# Minibinder variants against the C2 domain of human AIDA

The target is the C2 Aida-type domain of human Axin interactor, dorsalization-associated protein (AIDA).

Target sequence: LPRLPSEPGMTLLTIRIEKIGLKDAGQCIDPYITVSVKDLNGIDLTPVQDTPVASRKEDTYVHFNVDIELQKHVEKLTKGAAIFFEFKHYKPKKRFTSTKCFAFMEMDEIKPGPIVIELYKKPTDFKRKKLQLLTKKPLYLHLHQTLH

Starting minibinder: MKEALVIWYENGVEISRKVAPLDVFSEEEIRELVELLRLRGTGDRAVVGDYEVRVAMRLSENRLRIRLVPLSSLRYGSSPDIPPILEVNLRELE

Backbone model:
């Protein structure tokens, strides 16, 4: 979605989703990432955004290299909000798209520059109470943040 | 008439709820919706009619919260709107 208008004293966040490391990345059909902004109760604070389906896959990486514009000024997010990233792929035999794993970024992690984020097992836990790491291998979600 | 509980949120806060007919679907599409939703969990998506059906949360075996996103509203898989929550009971839709 397009970047919001600037407001004096307010911050806009652009997140570049660079790539995601997965043991079976090359086997995922039509992979994409869903980006959502949730409050402490798991309620959406912004429209949900999907990346395009990734065009480049390797054995252990899916490359996106797309920008996601946060649809709310950072200062307007409610206390305890987080940005969630769900990796989704298509299951043609059952004709549905499923979340394979997820990651999240809390408000205190918003700063300019690169960041890597751990991946968690599905189902997505928007309240962040029962998190289980997907893997102990160095496979992460790779992001680059820009503040405006 | 088959119905859902429609729940509207604004800035994270519920502002209203209303029981309304599922008029956007034909009877055949409602049957397809029920079949698809029996095995779905949080984050699952499927297409029924002119909508992408998105599972927001499964409350119990027969109760789910979903969002309906018109396929025509998508830009690169993203919609500029936050659709209301529809709470459905699969037994009542059968």

Every structure and binding outcome described here is a computational prediction, and none has been measured.

1. The first variant is Y9F/S73E. Binder Y9, on strand 1, rests against target I43, while loop residue S73 has no consistent partner. Predicted affinity is essentially unchanged, and the starting design remains the current lead. F9 keeps the I43 contact and E73 finds no partner, suggesting that the ring at position 9 serves without its hydroxyl.

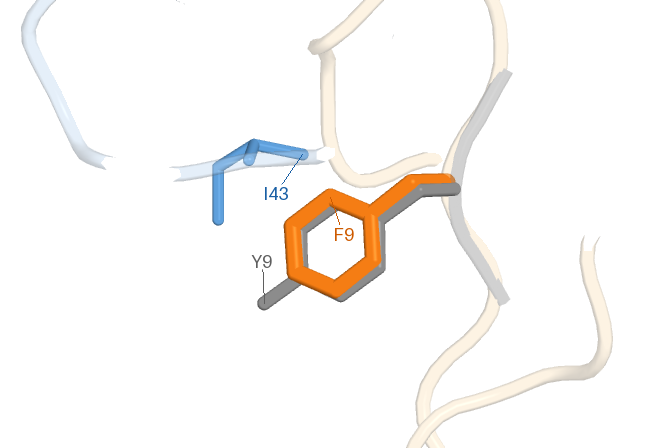
Y9F beside target I43, with the old side chain in gray, the new one in orange and the target in blue. Throughout, dashed lines are the polar contacts of just the one model drawn; the text goes by what most predictions agree on, which may be fewer bonds.

2. L39E changes a helix 1 leucine that makes no lasting contact with the target. The mutation is expected to enhance affinity, and this variant becomes the current lead. E39 only grazes target K94, so the benefit may come from placing a negative charge near that lysine more than from close packing.

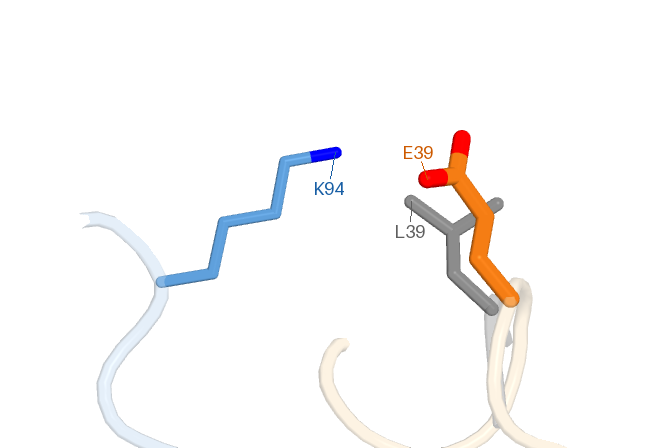
L39E, shown with target K94.

3. N11D/D81E alters two binder loop residues: N11 lightly touches target L45 and K72, and D81 brushes target P47. The predicted effect is neutral, so the pair is set aside. D11 forms a salt bridge with K72, E81 stays at the fringe, and binder S78 loses contact with target L1. An exposed ion pair may barely repay the cost of displacing water.

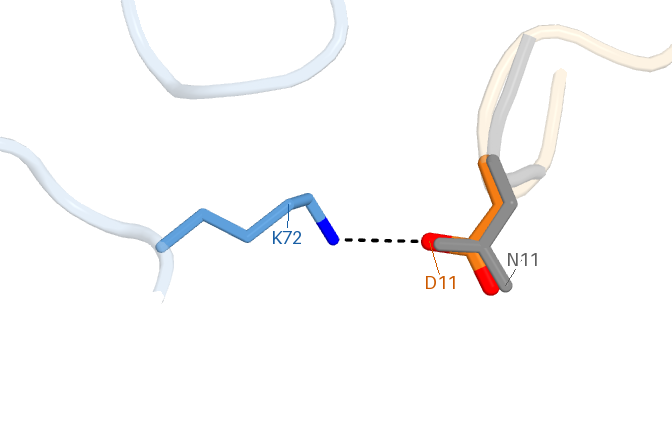
N11D and target K72.

4. R40M replaces a loop arginine that lies against target F96 and close to the positive charge of target K94. The result is a predicted gain, and M40 joins the current lead. Methionine keeps the F96 contact, binder E39 now reaches that ring too, and the backbone of binder G43 gains a hydrogen bond to target T99. The likely advantage is covering the ring without repelling the lysine.

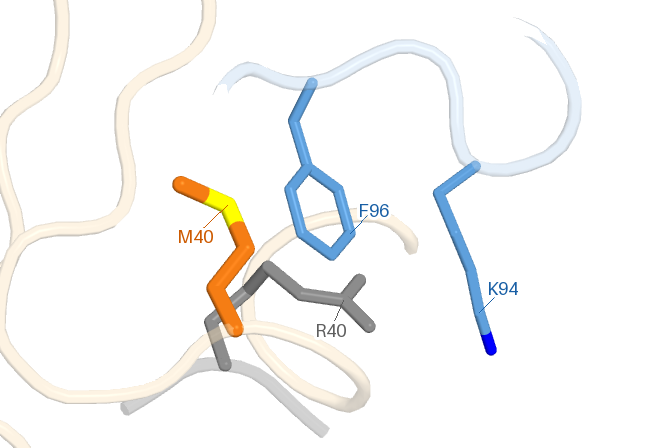
R40M with target K94 and F96.

5. In N11D/E28D, the asparagine that skims target L45 and K72 changes along with a helix 1 glutamate that has no regular target contact. Affinity is expected to stay about the same, and neither mutation is kept. D11 again pairs with K72 while D28 stays unengaged, so that salt bridge appears to offer little by itself.

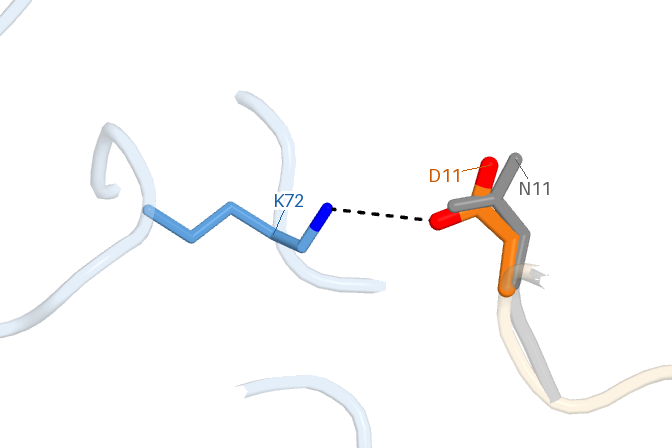
The N11D site next to target K72.

6. P84E puts a glutamate in place of a loop proline with no stable target contact. It is expected to hurt binding, and the proline stays. E84 has no partner either, but contacts shift elsewhere: binder helix 1 engages target K94 and R95, while binder Y9 leaves target I43 and binder D44 loses its hydrogen bond to target S98. Proline's rigidity may help set how the binder sits.

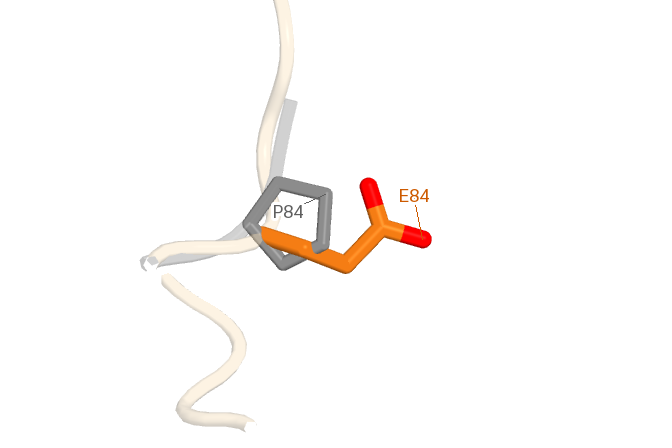
P84E, with the previous binder superimposed on the new pose.

7. M40W enlarges the binder side chain lying against target F96. No real change in affinity is predicted, so the current lead keeps methionine. W40 still meets F96, binder A46 joins it, and binder N11 hydrogen-bonds to target K72, but the E39 and G43 contacts that arrived with M40 disappear. The extra bulk seems merely to trade one set of contacts for another.

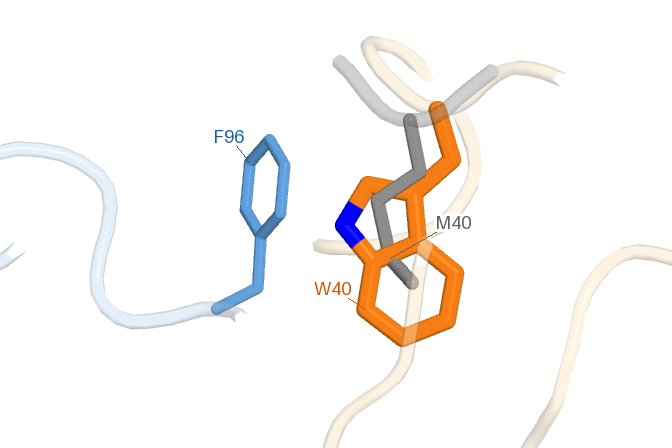
M40W against target F96.

8. R67H/I82W changes a strand 5 arginine that forms a salt bridge with target D44 and a loop isoleucine resting on target T46 and P47. Predicted binding holds level, and the variant is dropped. W82 spreads along target residues 44 to 47, and binder Y9 and G12 gain hydrogen bonds to target D44, which H67 hardly reaches. Binder D44, meanwhile, lets go of target S98, so gains and losses may cancel.

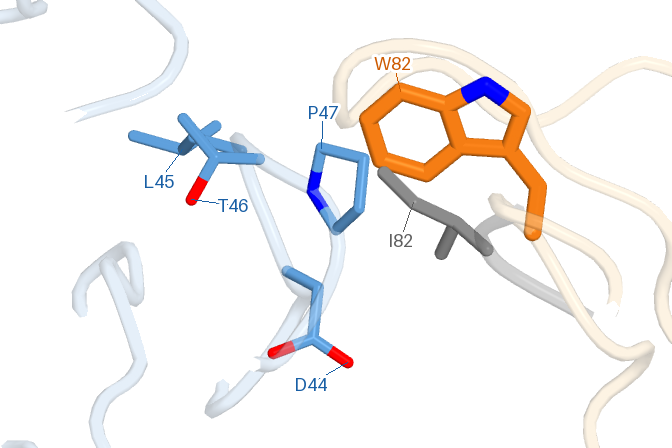
I82W alongside target D44, L45, T46 and P47.

9. N11D/R67Q replaces both the asparagine near target L45 and K72 and the arginine paired with target D44. The predicted effect is positive, and both mutations enter the current lead. D11 bridges to K72, Q67 only brushes target D44, and binder M57 settles against target F126, although binder R54 loses its salt bridge to target D50. N11D made little difference in earlier pairings, which points to Q67 or the combination, but no variant isolates R67Q.

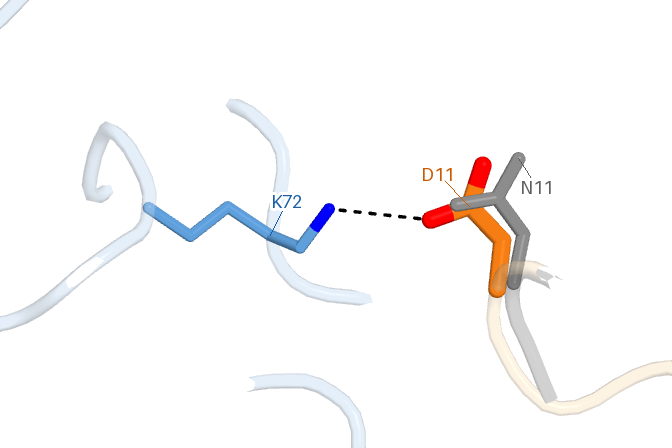
A close view of N11D with target K72.

10. R45W changes a strand 3 arginine that hydrogen-bonds to target Y32 and T34, forms a salt bridge with D50, lies against the like-charged K88 and pairs its backbone with T97. The mutation is expected to reduce affinity and is not adopted. W45 retains the Y32 and T97 bonds but loses those to T34 and D50. An indole presumably cannot replace the charge and multiple hydrogen-bond donors of arginine.

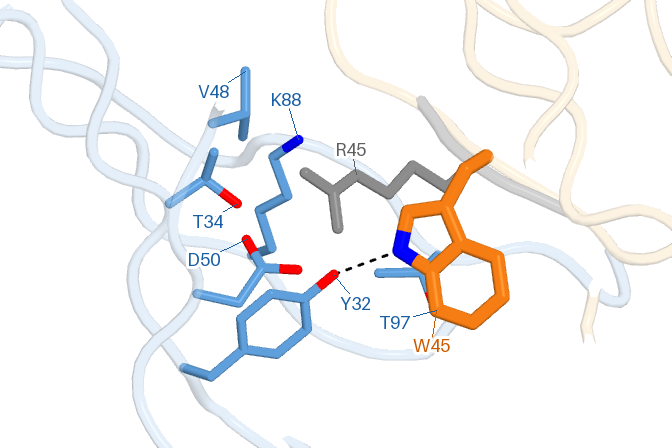
R45W among target Y32, T34, V48, D50, K88 and T97.

11. R65W/D81E alters two marginal contacts, strand 5 R65 with target I43 and loop D81 with target P47. There is a slight predicted gain, and both are carried forward. W65 lies against I43, binder S78 contacts target Q49, and E81 remains peripheral. An aromatic face on the hydrophobic isoleucine is a plausible explanation, though the two mutations are not separated here.

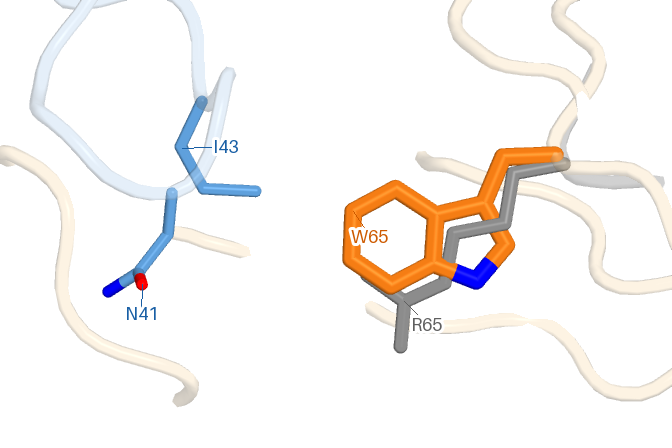
R65W with target N41 and I43.

12. G43H adds a side chain to a strand 3 glycine whose backbone hydrogen-bonds to target K88 and T99. The predicted effect is negative, so glycine is retained. H43 reaches target E86, T124 and F126 and keeps the K88 bond. However, binder positions 43 and 44 lose their bonds to T99, binder R45 loses target Y32, and binder T42 leaves F126. Accommodating histidine probably pushes the strand out of position.

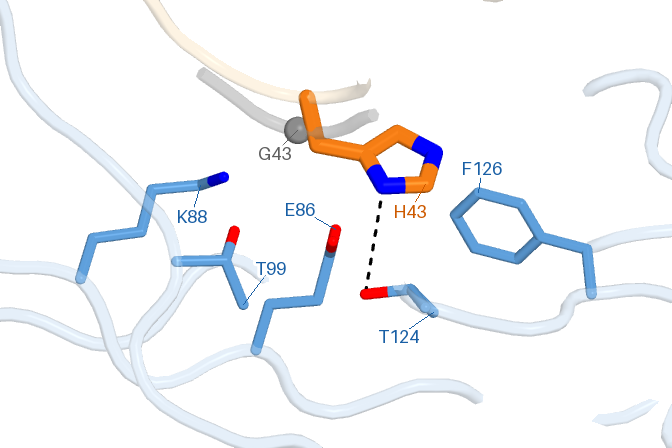
G43H surrounded by target E86, K88, T99, T124 and F126.

13. M57W swaps the strand 4 methionine that sits against target F126 for tryptophan. This is expected neither to help nor to hurt, and M57 stays. W57 keeps F126 and extends to target N41, G42 and K127. The wider footprint does not explain why the prediction stays flat.

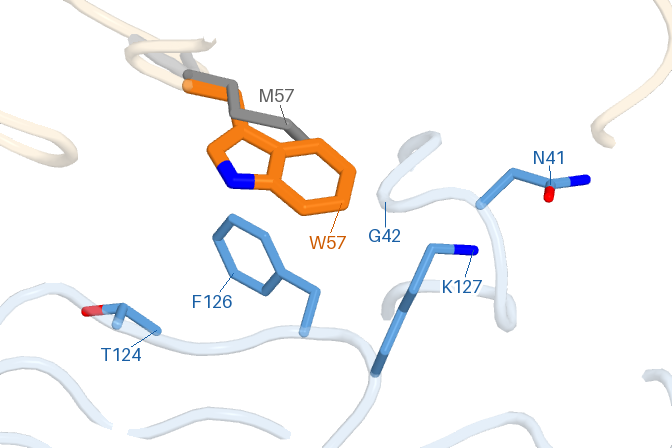
M57W near target N41, G42, T124, F126 and K127.

14. R45A trims away the binder side chain that engages target Y32, T34, D50 and K88. A loss of affinity is predicted, and the current lead keeps its arginine. A45 holds only the backbone bond to target T97, and binder M57 slips off target F126. Together with R45W, this suggests that the site needs arginine's polar network, which neither a bulky nor a small hydrophobic residue supplies.

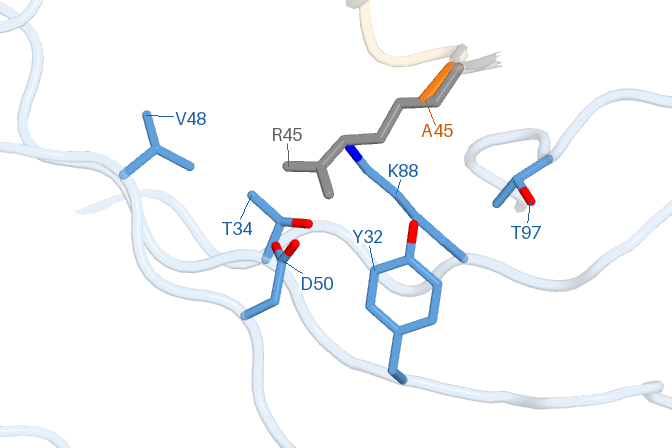
R45A among target Y32, T34, V48, D50, K88 and T97.

15. T42I/A56V enlarges two binder residues near target F126: loop T42 leans on it, and strand 4 A56 just reaches it. Modelled affinity is much the same, so neither is taken up. I42 contacts target P123 as well as F126, while V56 only skims target G42 and F126. The added hydrophobic contact may be too peripheral to matter.

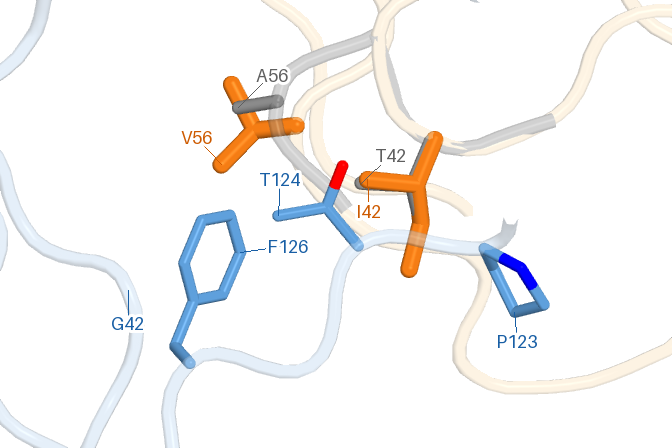
T42I and A56V with target G42, P123, T124 and F126.

16. E39D shortens the helix 1 glutamate, which in the current lead forms a salt bridge with target K94 and lies against F96. The predicted effect is negligible, and E39 remains. Aspartate preserves both contacts, and binder E35 gains a salt bridge to target R95. Charge seems to count for more than length at position 39.

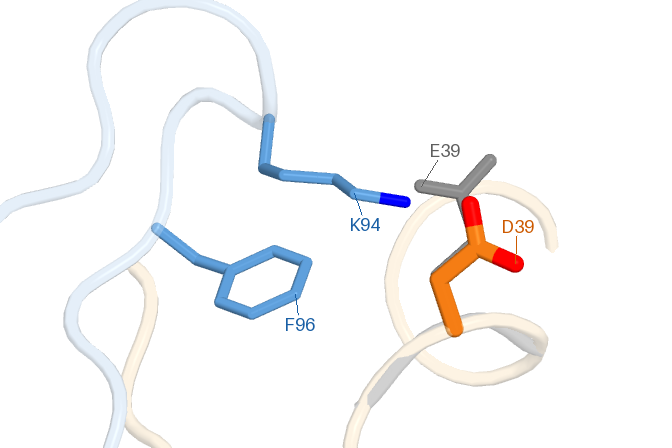
E39D beside target K94 and F96.

17. L36I moves the branch point of a helix 1 side chain in glancing contact with target K94, R95 and F96. Expected affinity hardly moves, leaving the current lead as it is. I36 sits more firmly on F96, but several binder residues already cover that ring, so there may be little left to gain.

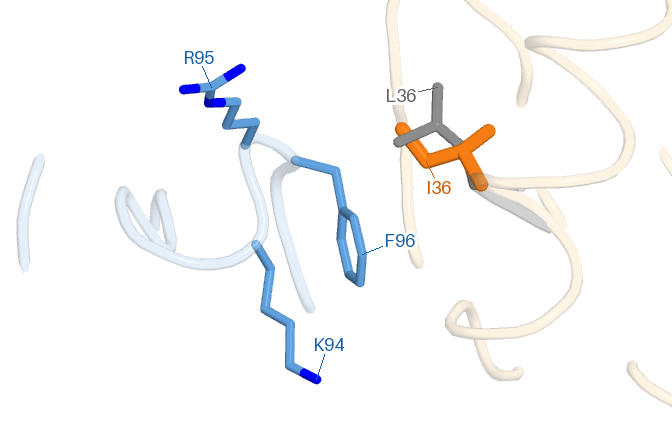
L36I with target K94, R95 and F96.

18. P80A replaces a loop proline that lightly touches target L1 and P47. Neither a gain nor a loss is predicted, and the mutation is left out. A80 makes the same faint contacts, while binder S78 parts from target Q49. The model appears to depend little on this proline's ring.

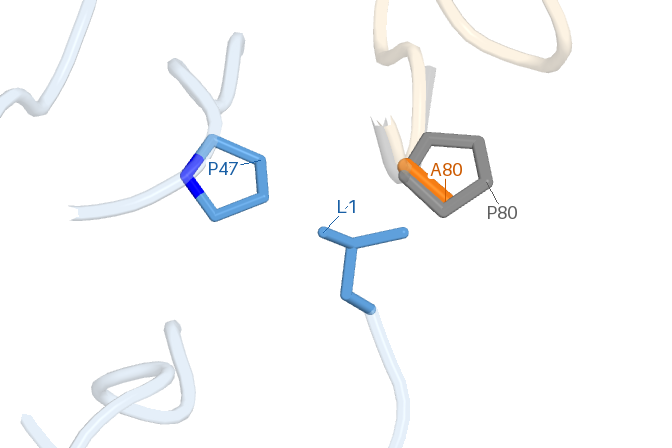
P80A near target L1 and P47.

19. E3Y/T42I changes a strand 1 glutamate with no persistent target contact and the loop threonine that rests on target F126. The variant is predicted to bind about as well as the current lead and does not replace it. Y3 finds no partner, I42 contacts target P123 instead of F126, and binder M57 also loses F126. As before, isoleucine at position 42 seems to rearrange contacts without a net benefit.

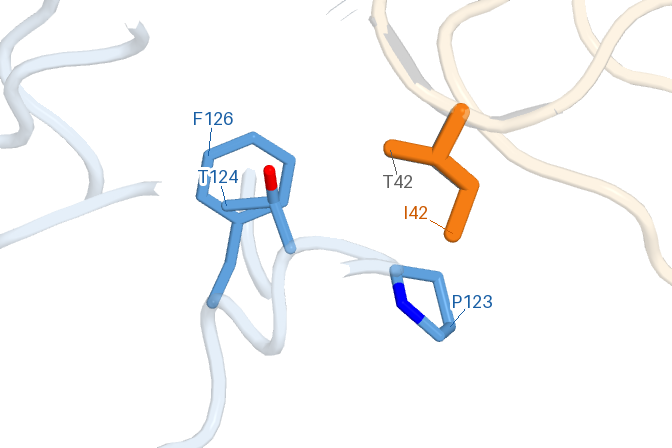
T42I with target P123, T124 and F126.

The best design overall is variant 11, which carries N11D/L39E/R40M/R65W/R67Q/D81E. Its interface is modelled with confidence, and it is predicted to bind far better than the starting design.

Final sequence: MKEALVIWYEDGVEISRKVAPLDVFSEEEIRELVELLREMGTGDRAVVGDYEVRVAMRLSENRLWIQLVPLSSLRYGSSPEIPPILEVNLRELE

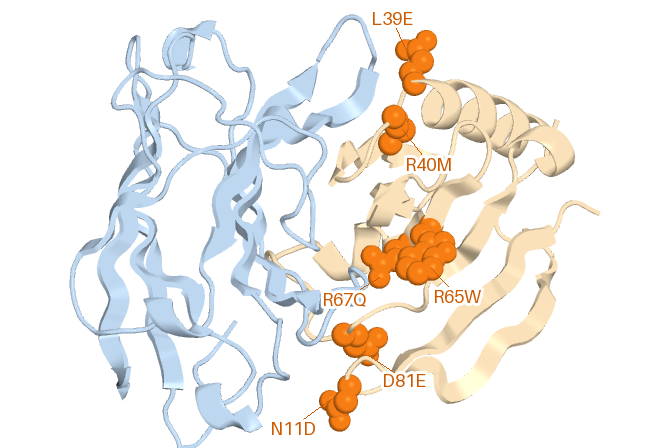
The final complex, with the target in pale blue, the binder in pale orange and the side chains that differ from the start as orange spheres.

The predictions favor a binder that lays strand 3 closely along target residues 96 to 99. Binder position 43 is best left as glycine, with its backbone bonded to target K88 and T99, followed by an aspartate that engages target F96, S98 and T99. Position 45 calls for arginine, which reaches target Y32, T34 and D50.

Around that core, the models prefer an acidic residue at binder position 39, facing target K94, and an uncharged hydrophobic residue at 40, covering target F96. Target I43 suits aromatic neighbors at binder positions 9 and 65, although the predicted gain with W65 is slight and comes alongside E81. Binder D11, which meets target K72, is favored in combination with Q67. Moderate side chains suffice at binder positions 42 and 57, against target F126, and at 82, against target T46 and P47.

The predictions argue against replacing binder R45 with a hydrophobic residue, adding bulk at G43, placing a positive charge beside target K94, or exchanging binder P84 for glutamate. Extra contacts alone are a poor guide, since larger side chains at the edges often touch more of the target without improving predicted affinity.